# Shaping a nanobody against a Methanoregula glyoxalase-family protein

The target is a glyoxalase/bleomycin resistance protein/dioxygenase from Methanoregula.

Target sequence: MPNLTHFMIPADDVDRAKRFYAALLNWKIDPVVPSRDPGGIAAMQYHEITTGPVEPGALNTGGLYKRHQKEPILSFVRVEDIEGVVSKVEMLGGKIMMPVSEIPGVGLTAMILDTEGNLIGIWTPIE

Starting nanobody binder, numbered sequentially: QVQLVESGGGLVQAGDSLRLACAASGITISYYDMGWFRQAPGKEREYIARIGATGRFTYYADSVKGRYTISRDNAKNTAYLQMNSLKPEDTANYYCAAGYPWFYWDSEEGFDYWGQGTQVTVSS

Predicted complex (target, then binder):
């Protein structure tokens, strides 16, 4: 039975959002710097968010990145077999918005709509 | 200066095979998803295939699934499209693209860089 284990915050201005959350909540937000090239994965401007200390029930890691569409804050369900889970989505009445993709340094991700039109992330860490 | 240069197009007969190549310069494609699109005369450009940055995941439009294979050689900074069992309706200008598409995995918006295209003509 999979759990929610990660969140991602999209931002139209990543630096502005980074300053906001650091000042308001004292979150540690560090860039994941893959390349000097401004395109490709670097265009995501992906930052790793570390929140408070690790403790039961706490969600202490997330991401901050450059918004691509109008996507909202995203919750991610960690699964063991992401391809198997995603393959069932349409049969169950959902929609695949982003198929299984690799985010270097992070893992495998996908994004779906449930039957209610809510955007949900699915992921498995690098192994 | 980023450049994607397609090659391998030409005139072939129905049933033939072709292999397209997309040589990149100015970027390191190991940081990019690579994609192929095509545009037939009088039509909008259509998504064909995508391959993830490491080559682990590939995706295809239904119109070419089973006949086309996308691949990449990151050491040569080059992506490929193997096209088998070609049909006259495959006649189009074929474009290579590079990006990190996220939600735009099968649309032009997901790709930052584009080649100028290579023509494939399949005679009946």
């Amino acid at each position: 039975m999979p759990n929610l284990t990660h969140f991602m915050i999209p931002a139209d201005d990543v630096d502005r959002a980074k300053r906001f959350y650091a000042a308001l909540l004292n979150w540690k937000i560090d860039p994941v710097v893959p390349s000097r090239d401004p395109g490709g994965i670097a265009a995501m401007q992906y930052h790793e968010i570390t929140t408070g200390p690790v403790e039961p029930g706490a969600l202490n890691t997330g991401g901050l990145y450059k918004r691509h569409q109008k996507e909202p804050i995203l919750s991610f369900v960690r699964v063991e077999d992401i391809e198997g889970v995603v393959s069932k989505v349409e049969m169950l009445g959902g929609k695949i918005m982003m198929p299984v993709s690799e985010i270097p340094g992070v893992g495998l991700t996908a994004m779906i709509l449930d039957t209610e039109g809510n955007l949900i992330g699915i992921w498995t860490p690098i192994e | 200066q980023v450049q994607l240069v397609e090659s391998g197009g030409g005139l072939v007969q129905a049933g033939d095979s072709l292999r397209l190549a997309c040589a990149a310069s100015g970027i390191t494609i190991s940081y990019y998803d690579m994609g192929w699109f095509r545009q037939a005369p009088g039509k909008e450009r259509e998504y064909i295939a995508r391959i993830g940055a490491t080559g682990r995941f590939t995706y295809y439009a239904d119109s070419v699934k089973g006949r086309y294979t996308i691949s990449r050689d990151n050491a040569k900074n080059t992506a490929y499209l193997q096209m088998n069992s070609l049909k006259p309706e495959d006649t189009a200008n074929y474009y290579c693209a590079a990006g990190y598409p996220w939600f735009y995995w099968d649309s032009e918006e997901g790709f930052d860089y584009w080649g100028q295209g290579t023509q494939v003509t399949v005679s009946s």

All structures and binding effects described here are computed predictions, not measurements.

## CDR1 and its neighbours

The first step combines Y31Q, A53F and Y113V. Binder Tyr31 only grazes target Gly40 and Ile41, while binder Ala53 and Tyr113 make no steady contact. In the computational screen, the combination is predicted to strengthen binding, and it becomes the current lead.

Binder Gln31 hydrogen bonds to target Ser35 and the backbone of Asp37 and Gly39, and its own backbone bonds to that of target Ile41. Binder Phe53 rests against target Glu102 and Pro104, while binder Val113 stays unengaged. An amide suits a loop with exposed peptide groups, and a ring offers more packing surface than a methyl, so both may contribute.

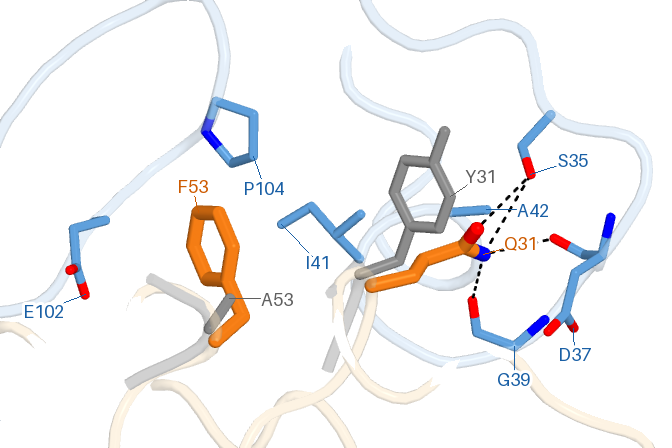
Y31Q and A53F are shown with old side chains gray, new ones orange, and target Ser35, Asp37, Gly39, Ile41, Glu102 and Pro104 blue. Each close-up shows one of several predicted models, with close polar atoms joined by dashes; the text counts only contacts that most of the models share.

The next step, W102M, replaces a CDR3 tryptophan lying among target Met8, Met44, Tyr65, His68, Met98 and Ile103. Next to the current lead, the variant is predicted to bind worse and is set aside. The methionine keeps only target Met44 and Met98, and binder Gln31 loses its hold on target Ser35 and Asp37. In this version of CDR3, the slimmer side chain probably fills the largely hydrophobic pocket less well.

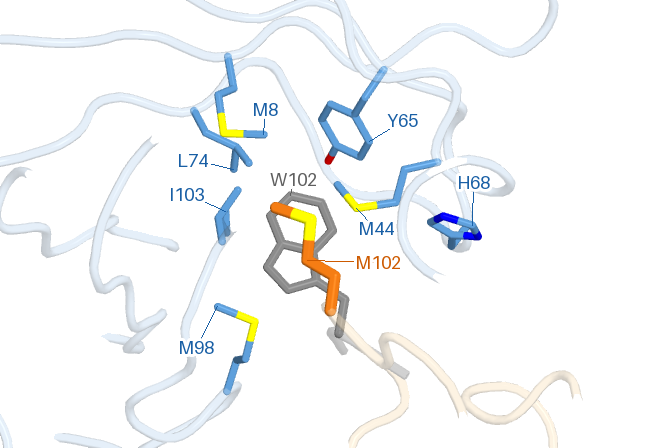
W102M is shown among target Met8, Met44, Tyr65, His68, Met98 and Ile103.

T28I changes a CDR1 threonine that just brushes target Asp37. Taken alone, it is expected to bind about as tightly as the current lead, which stays in place. The isoleucine is equally peripheral, and extra packing by binder Phe53 and Phe103 brings no evident gain.

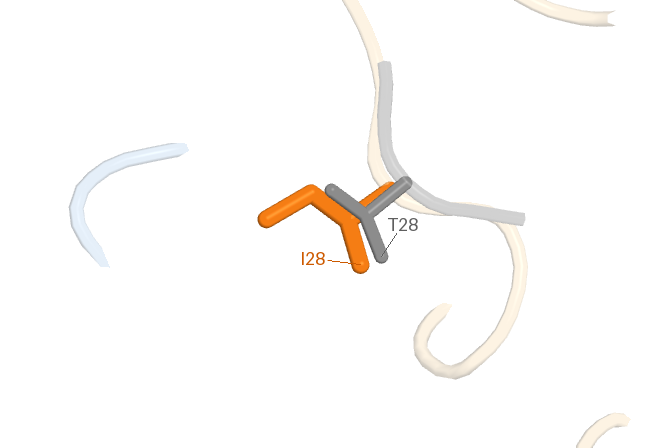
T28I is shown with no target residue close enough to draw.

## The pocket around binder position 102

R56Y, G99N and W102F come together. Binder Arg56 lightly touches target Glu102 and Leu108, binder Gly99 grazes target Gly40, and binder Trp102 occupies the pocket. Once these substitutions are made, the binder is predicted to grip far more loosely than the current lead, and they are dropped. No reliable pose emerges, so contacts cannot identify the cause.

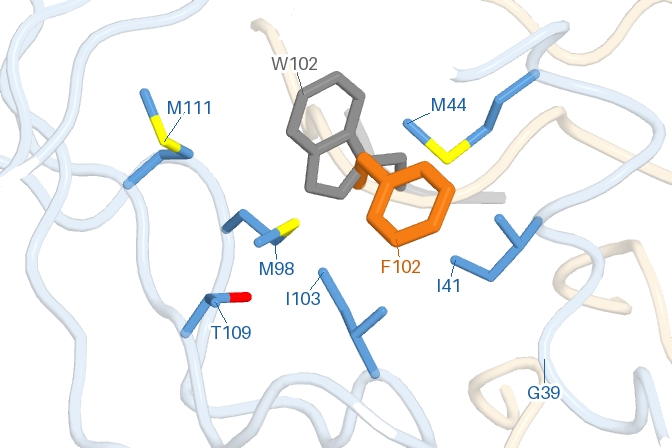
W102F is shown with target Ile41, Met44, Met98, Ile103 and Met111.

Another step joins W102F to I27G and Y59W. Besides the pocket tryptophan, this replaces binder Ile27, which skims target Asp37, and binder Tyr59, which lies against target Pro99 and hydrogen bonds to the Val100 backbone. Introduced into the binder, the set lowers the predicted affinity and is not kept.

Binder Phe102 stays in the pocket but misses target Tyr65 and His68. Binder Trp59 retains the packing without the hydrogen bond, Gly27 makes no steady contact, and Gln31 loses part of its network. Any of these losses could outweigh the new packing by binder Tyr100 and Pro101.

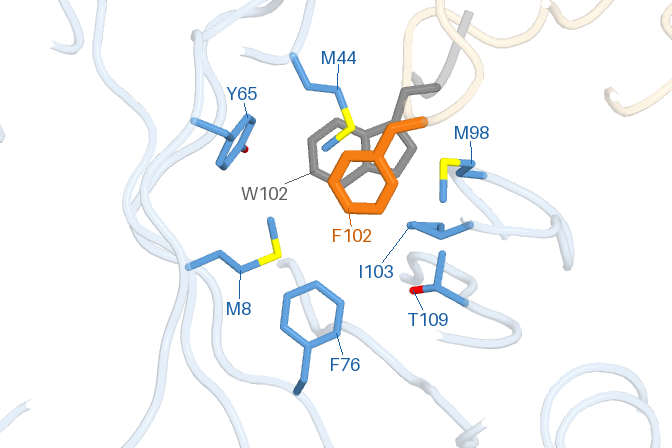
W102F is shown with target Met8, Met44, Tyr65, Phe76, Met98 and Ile103.

## CDR2 and the strand at target Glu102

The following step makes Y32F, F53I and T54K. Binder Tyr32 hydrogen bonds to target Asp37 and lies over Gly39 and Gly40. Binder Phe53 meets target Glu102 and Pro104, and binder Thr54 hydrogen bonds to that glutamate. The computed outcome is a complex of about unchanged stability, so the current lead stands.

All three replacements preserve their packing, but both hydrogen bonds disappear, along with some made by binder Gln31. A new salt bridge from binder Arg56 to target Glu83 may compensate.

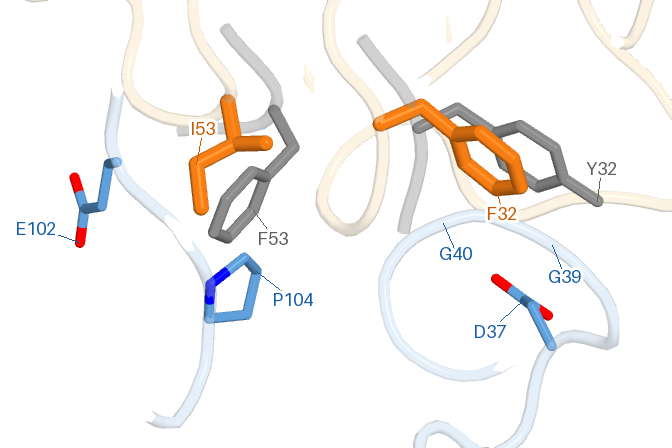
Y32F and F53I are shown with target Asp37, Gly39, Gly40, Glu102 and Pro104.

F57V removes a binder ring spanning target Glu83, Val100, Glu102 and Leu108. The calculations predict that it strengthens binding, and it is carried forward in the current lead.

Binder Val57 sits against target Val100 and Ser101. Binder Arg56 now forms a salt bridge with target Glu102 and touches Ile126, and binder Phe53 reaches target Ile41, although binder Arg50 and Tyr59 lose hydrogen bonds. The smaller residue plausibly gives the arginine access to the glutamate, so the benefit may come through a neighbour.

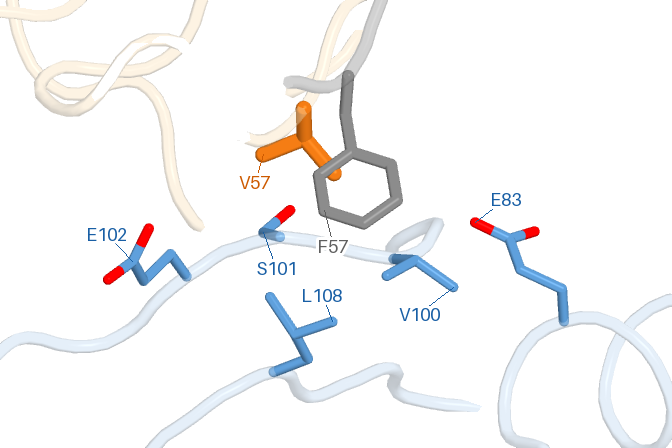
F57V is shown with target Glu83, Val100, Ser101, Glu102 and Leu108.

## The aromatic residues beside target Gly40

Y32N replaces the binder tyrosine that bonds to target Asp37 and covers Gly39 and Gly40. Compared with the current lead, the variant is modelled as binding far worse and is discarded. Its pose is uncertain. Since phenylalanine was tolerated here in combination, the ring probably matters more than the hydroxyl: glycines leave backbone exposed for a flat side chain to lie on.

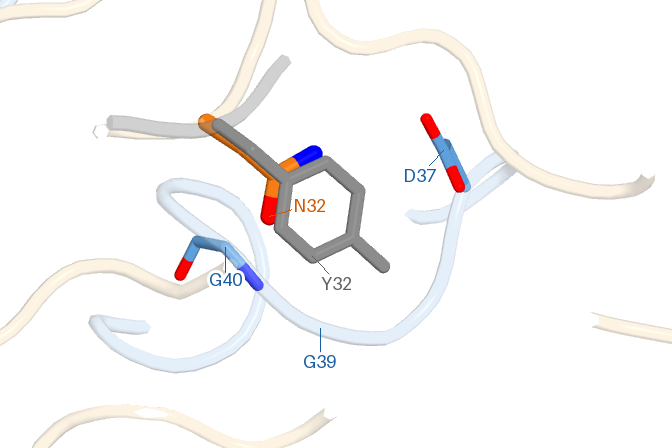
Y32N is shown with target Asp37, Gly39 and Gly40.

Y100W enlarges a binder tyrosine that contacts target Gly40, Ile41 and Met44 and hydrogen bonds to the Glu102 backbone. On its own, it is expected to bind less tightly than the current lead and is not adopted. The tryptophan adds contact with target Ile103 but loses the hydrogen bond, and binder Val57 slips off target Val100. Extra surface apparently does not repay the loss of a well-placed hydroxyl.

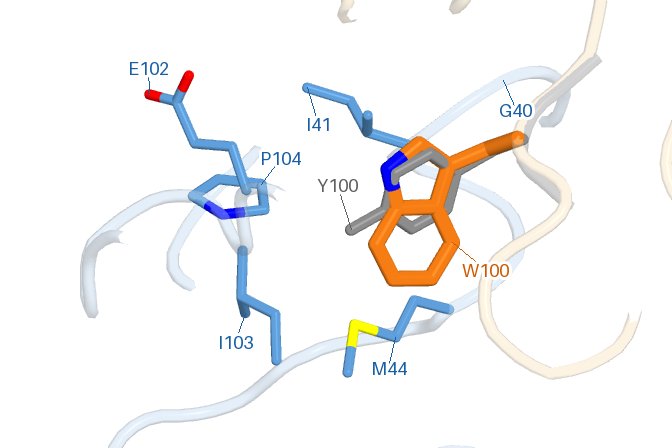
Y100W is shown with target Gly40, Ile41, Met44, Glu102 and Ile103.

## Across the three binding loops

Q31N, F53P and F103I alter every CDR. Binder Gln31 bonds to the target loop around Asp37, binder Phe53 touches target Ile41, Glu102 and Pro104, and binder Phe103 lies against target His68, Gln69 and Glu71. With these made, the predicted grip is far looser, and the current lead is retained. The variant cannot be placed reliably. A shorter amide, a proline-constrained backbone and the missing rings are all possible causes.

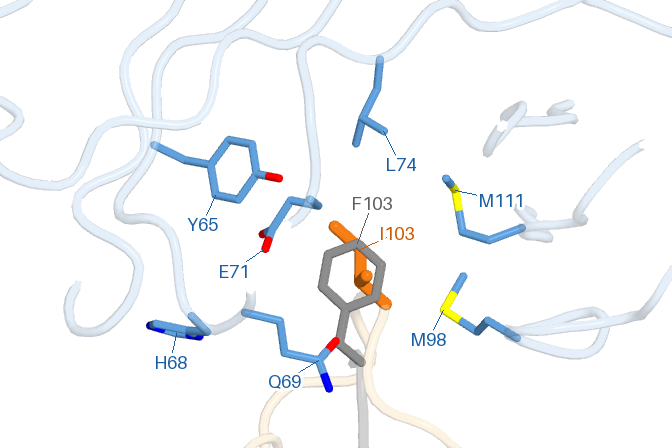
F103I is shown with target Tyr65, His68, Gln69, Glu71, Met98 and Met111.

R50K, T54S and G99T follow. Binder Arg50 and Gly99 graze target Ser101 and Gly40 respectively, while binder Thr54 both bonds to and packs against target Glu102. Introduced together, they compromise the computed affinity and are left behind.

Binder Lys50 hydrogen bonds to target Ser101, binder Ser54 keeps only its hydrogen bond, and binder Thr99 has no steady partner. The pose shifts, adding contacts with target Pro99 and Pro104 but separating binder Gln31 from target Ser35 and Asp37. That trade may explain the decline.

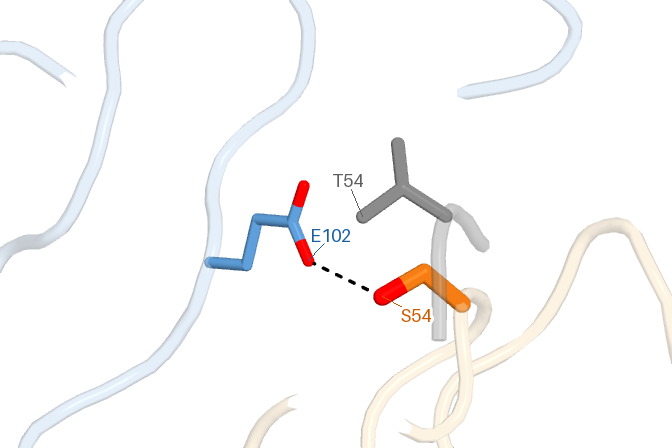
T54S is shown beside target Glu102.

## Charged and polar contacts

R56G removes the binder side chain that pairs with target Glu102 and leans on Ile126. The predicted outcome is a greatly destabilized complex, so the arginine stays. No dependable pose is found, but losing the salt bridge and making CDR2 more flexible are both plausible costs.

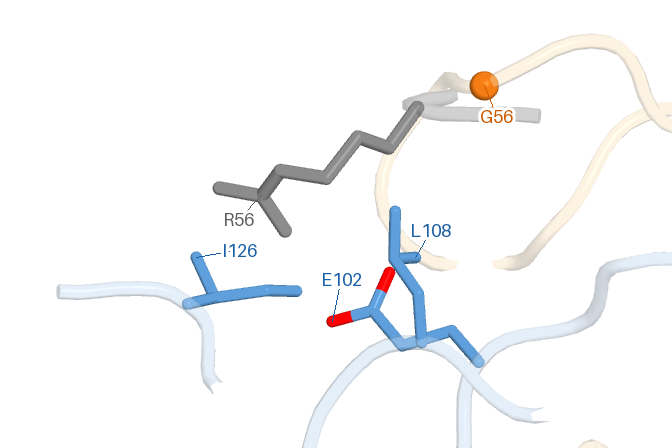
R56G is laid onto the earlier design's pose, with target Glu102, Leu108 and Ile126.

F103R puts a charge in place of the binder ring against target His68, Gln69 and Glu71. In the screen, it is predicted to weaken binding greatly and is rejected. The arginine touches only target His68 and forms no salt bridge with Glu71, while binder Gln31 and Tyr32 lose hydrogen bonds. Despite its polar residues, this patch seems to prefer a broad nonpolar face.

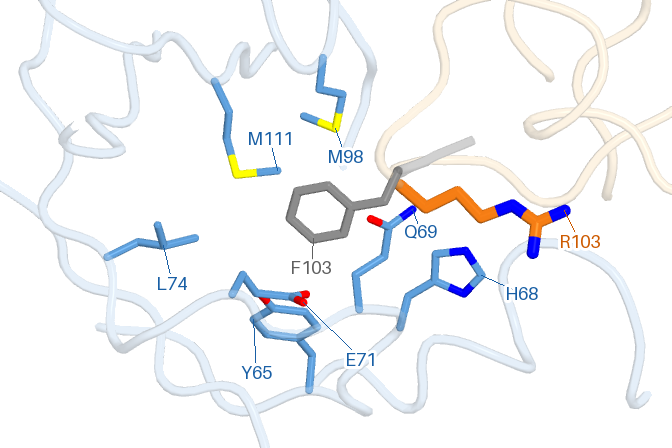
F103R is shown with target Tyr65, His68, Gln69, Glu71, Met98 and Met111.

Q31I replaces the binder glutamine bonded to target Ser35, Asp37, Gly39 and Ile41. Beside the current lead, the variant is predicted to bind far worse and is not retained. Its placement is unresolved, but an isoleucine side chain cannot hydrogen bond, which supports the inference that the amide anchors this target loop.

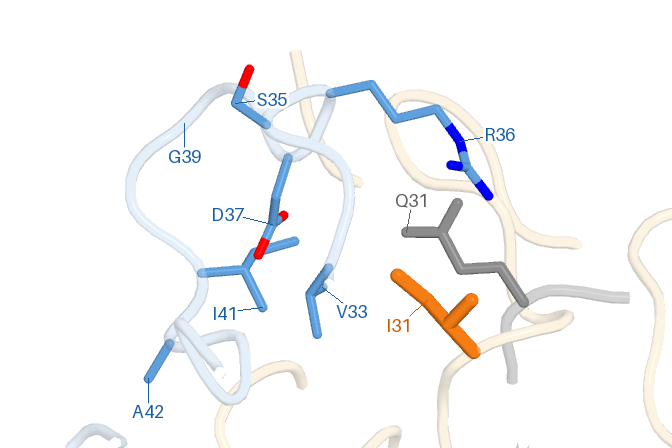
Q31I is shown with target Ser35, Arg36, Asp37, Gly39 and Ile41.

## CDR3 and target His68

P101G, W102M and Y104F are made in one step. Binder Pro101 has no steady contact, Trp102 fills the pocket, and Tyr104 rests on target His68 and bonds to its backbone. Taken as a set, they are expected to give tighter binding than the current lead, and all are kept.

The backbone of binder Gly101 now hydrogen bonds to target His68. Binder Met102 contacts target Met44, Tyr65 and His68, and binder Phe104 meets target His68 and Gln69. Binder Tyr59 also regains target Pro99 and Val100. W102M alone was unfavorable in an earlier lead, so context appears to matter. Glycine, being flexible and having the backbone NH that proline lacks, may let the loop settle differently, though no variant isolates its effect.

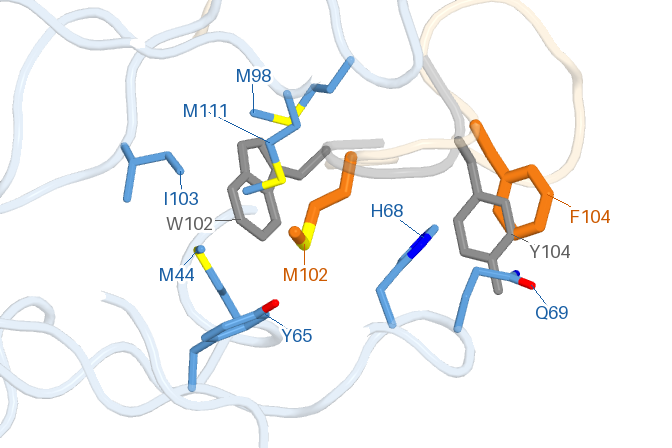
W102M and Y104F are shown with target Met44, Tyr65, His68, Gln69 and Met98.

## The whole interface

The best design carries Y31Q, A53F, F57V, P101G, W102M, Y104F and Y113V. It is predicted to bind far better than the start, with a confidently modelled interface.

Final sequence: QVQLVESGGGLVQAGDSLRLACAASGITISQYDMGWFRQAPGKEREYIARIGFTGRVTYYADSVKGRYTISRDNAKNTAYLQMNSLKPEDTANYYCAAGYGMFFWDSEEGFDVWGQGTQVTVSS

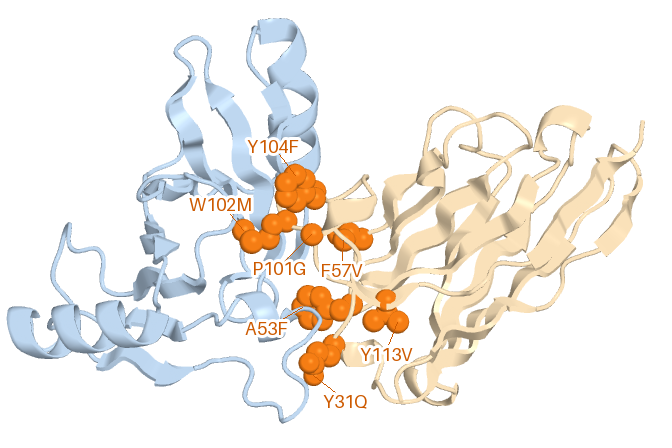
The final complex is shown with the target pale blue, the binder pale orange and side chains that differ from the start as orange spheres.

The predictions favor a binder that engages with all three loops. In CDR1, they favor glutamine at 31 to bond with the target loop around Asp37, and an aromatic ring at 32 over target Gly39 and Gly40. In CDR2, they favor binder Phe53, Thr54 and Arg56 around target Glu102, a compact residue at 57, and binder Tyr59 beside target Pro99 and Val100.

In CDR3, they favor tyrosine at 100, a hydrophobic residue at 102 and rings at 103 and 104 near target His68. Methionine at 102 is favored only in the company of binder Gly101 and Phe104. The predictions argue against a nonpolar residue at 31, a small polar one at 32, glycine at 56, tryptophan at 100 and arginine at 103.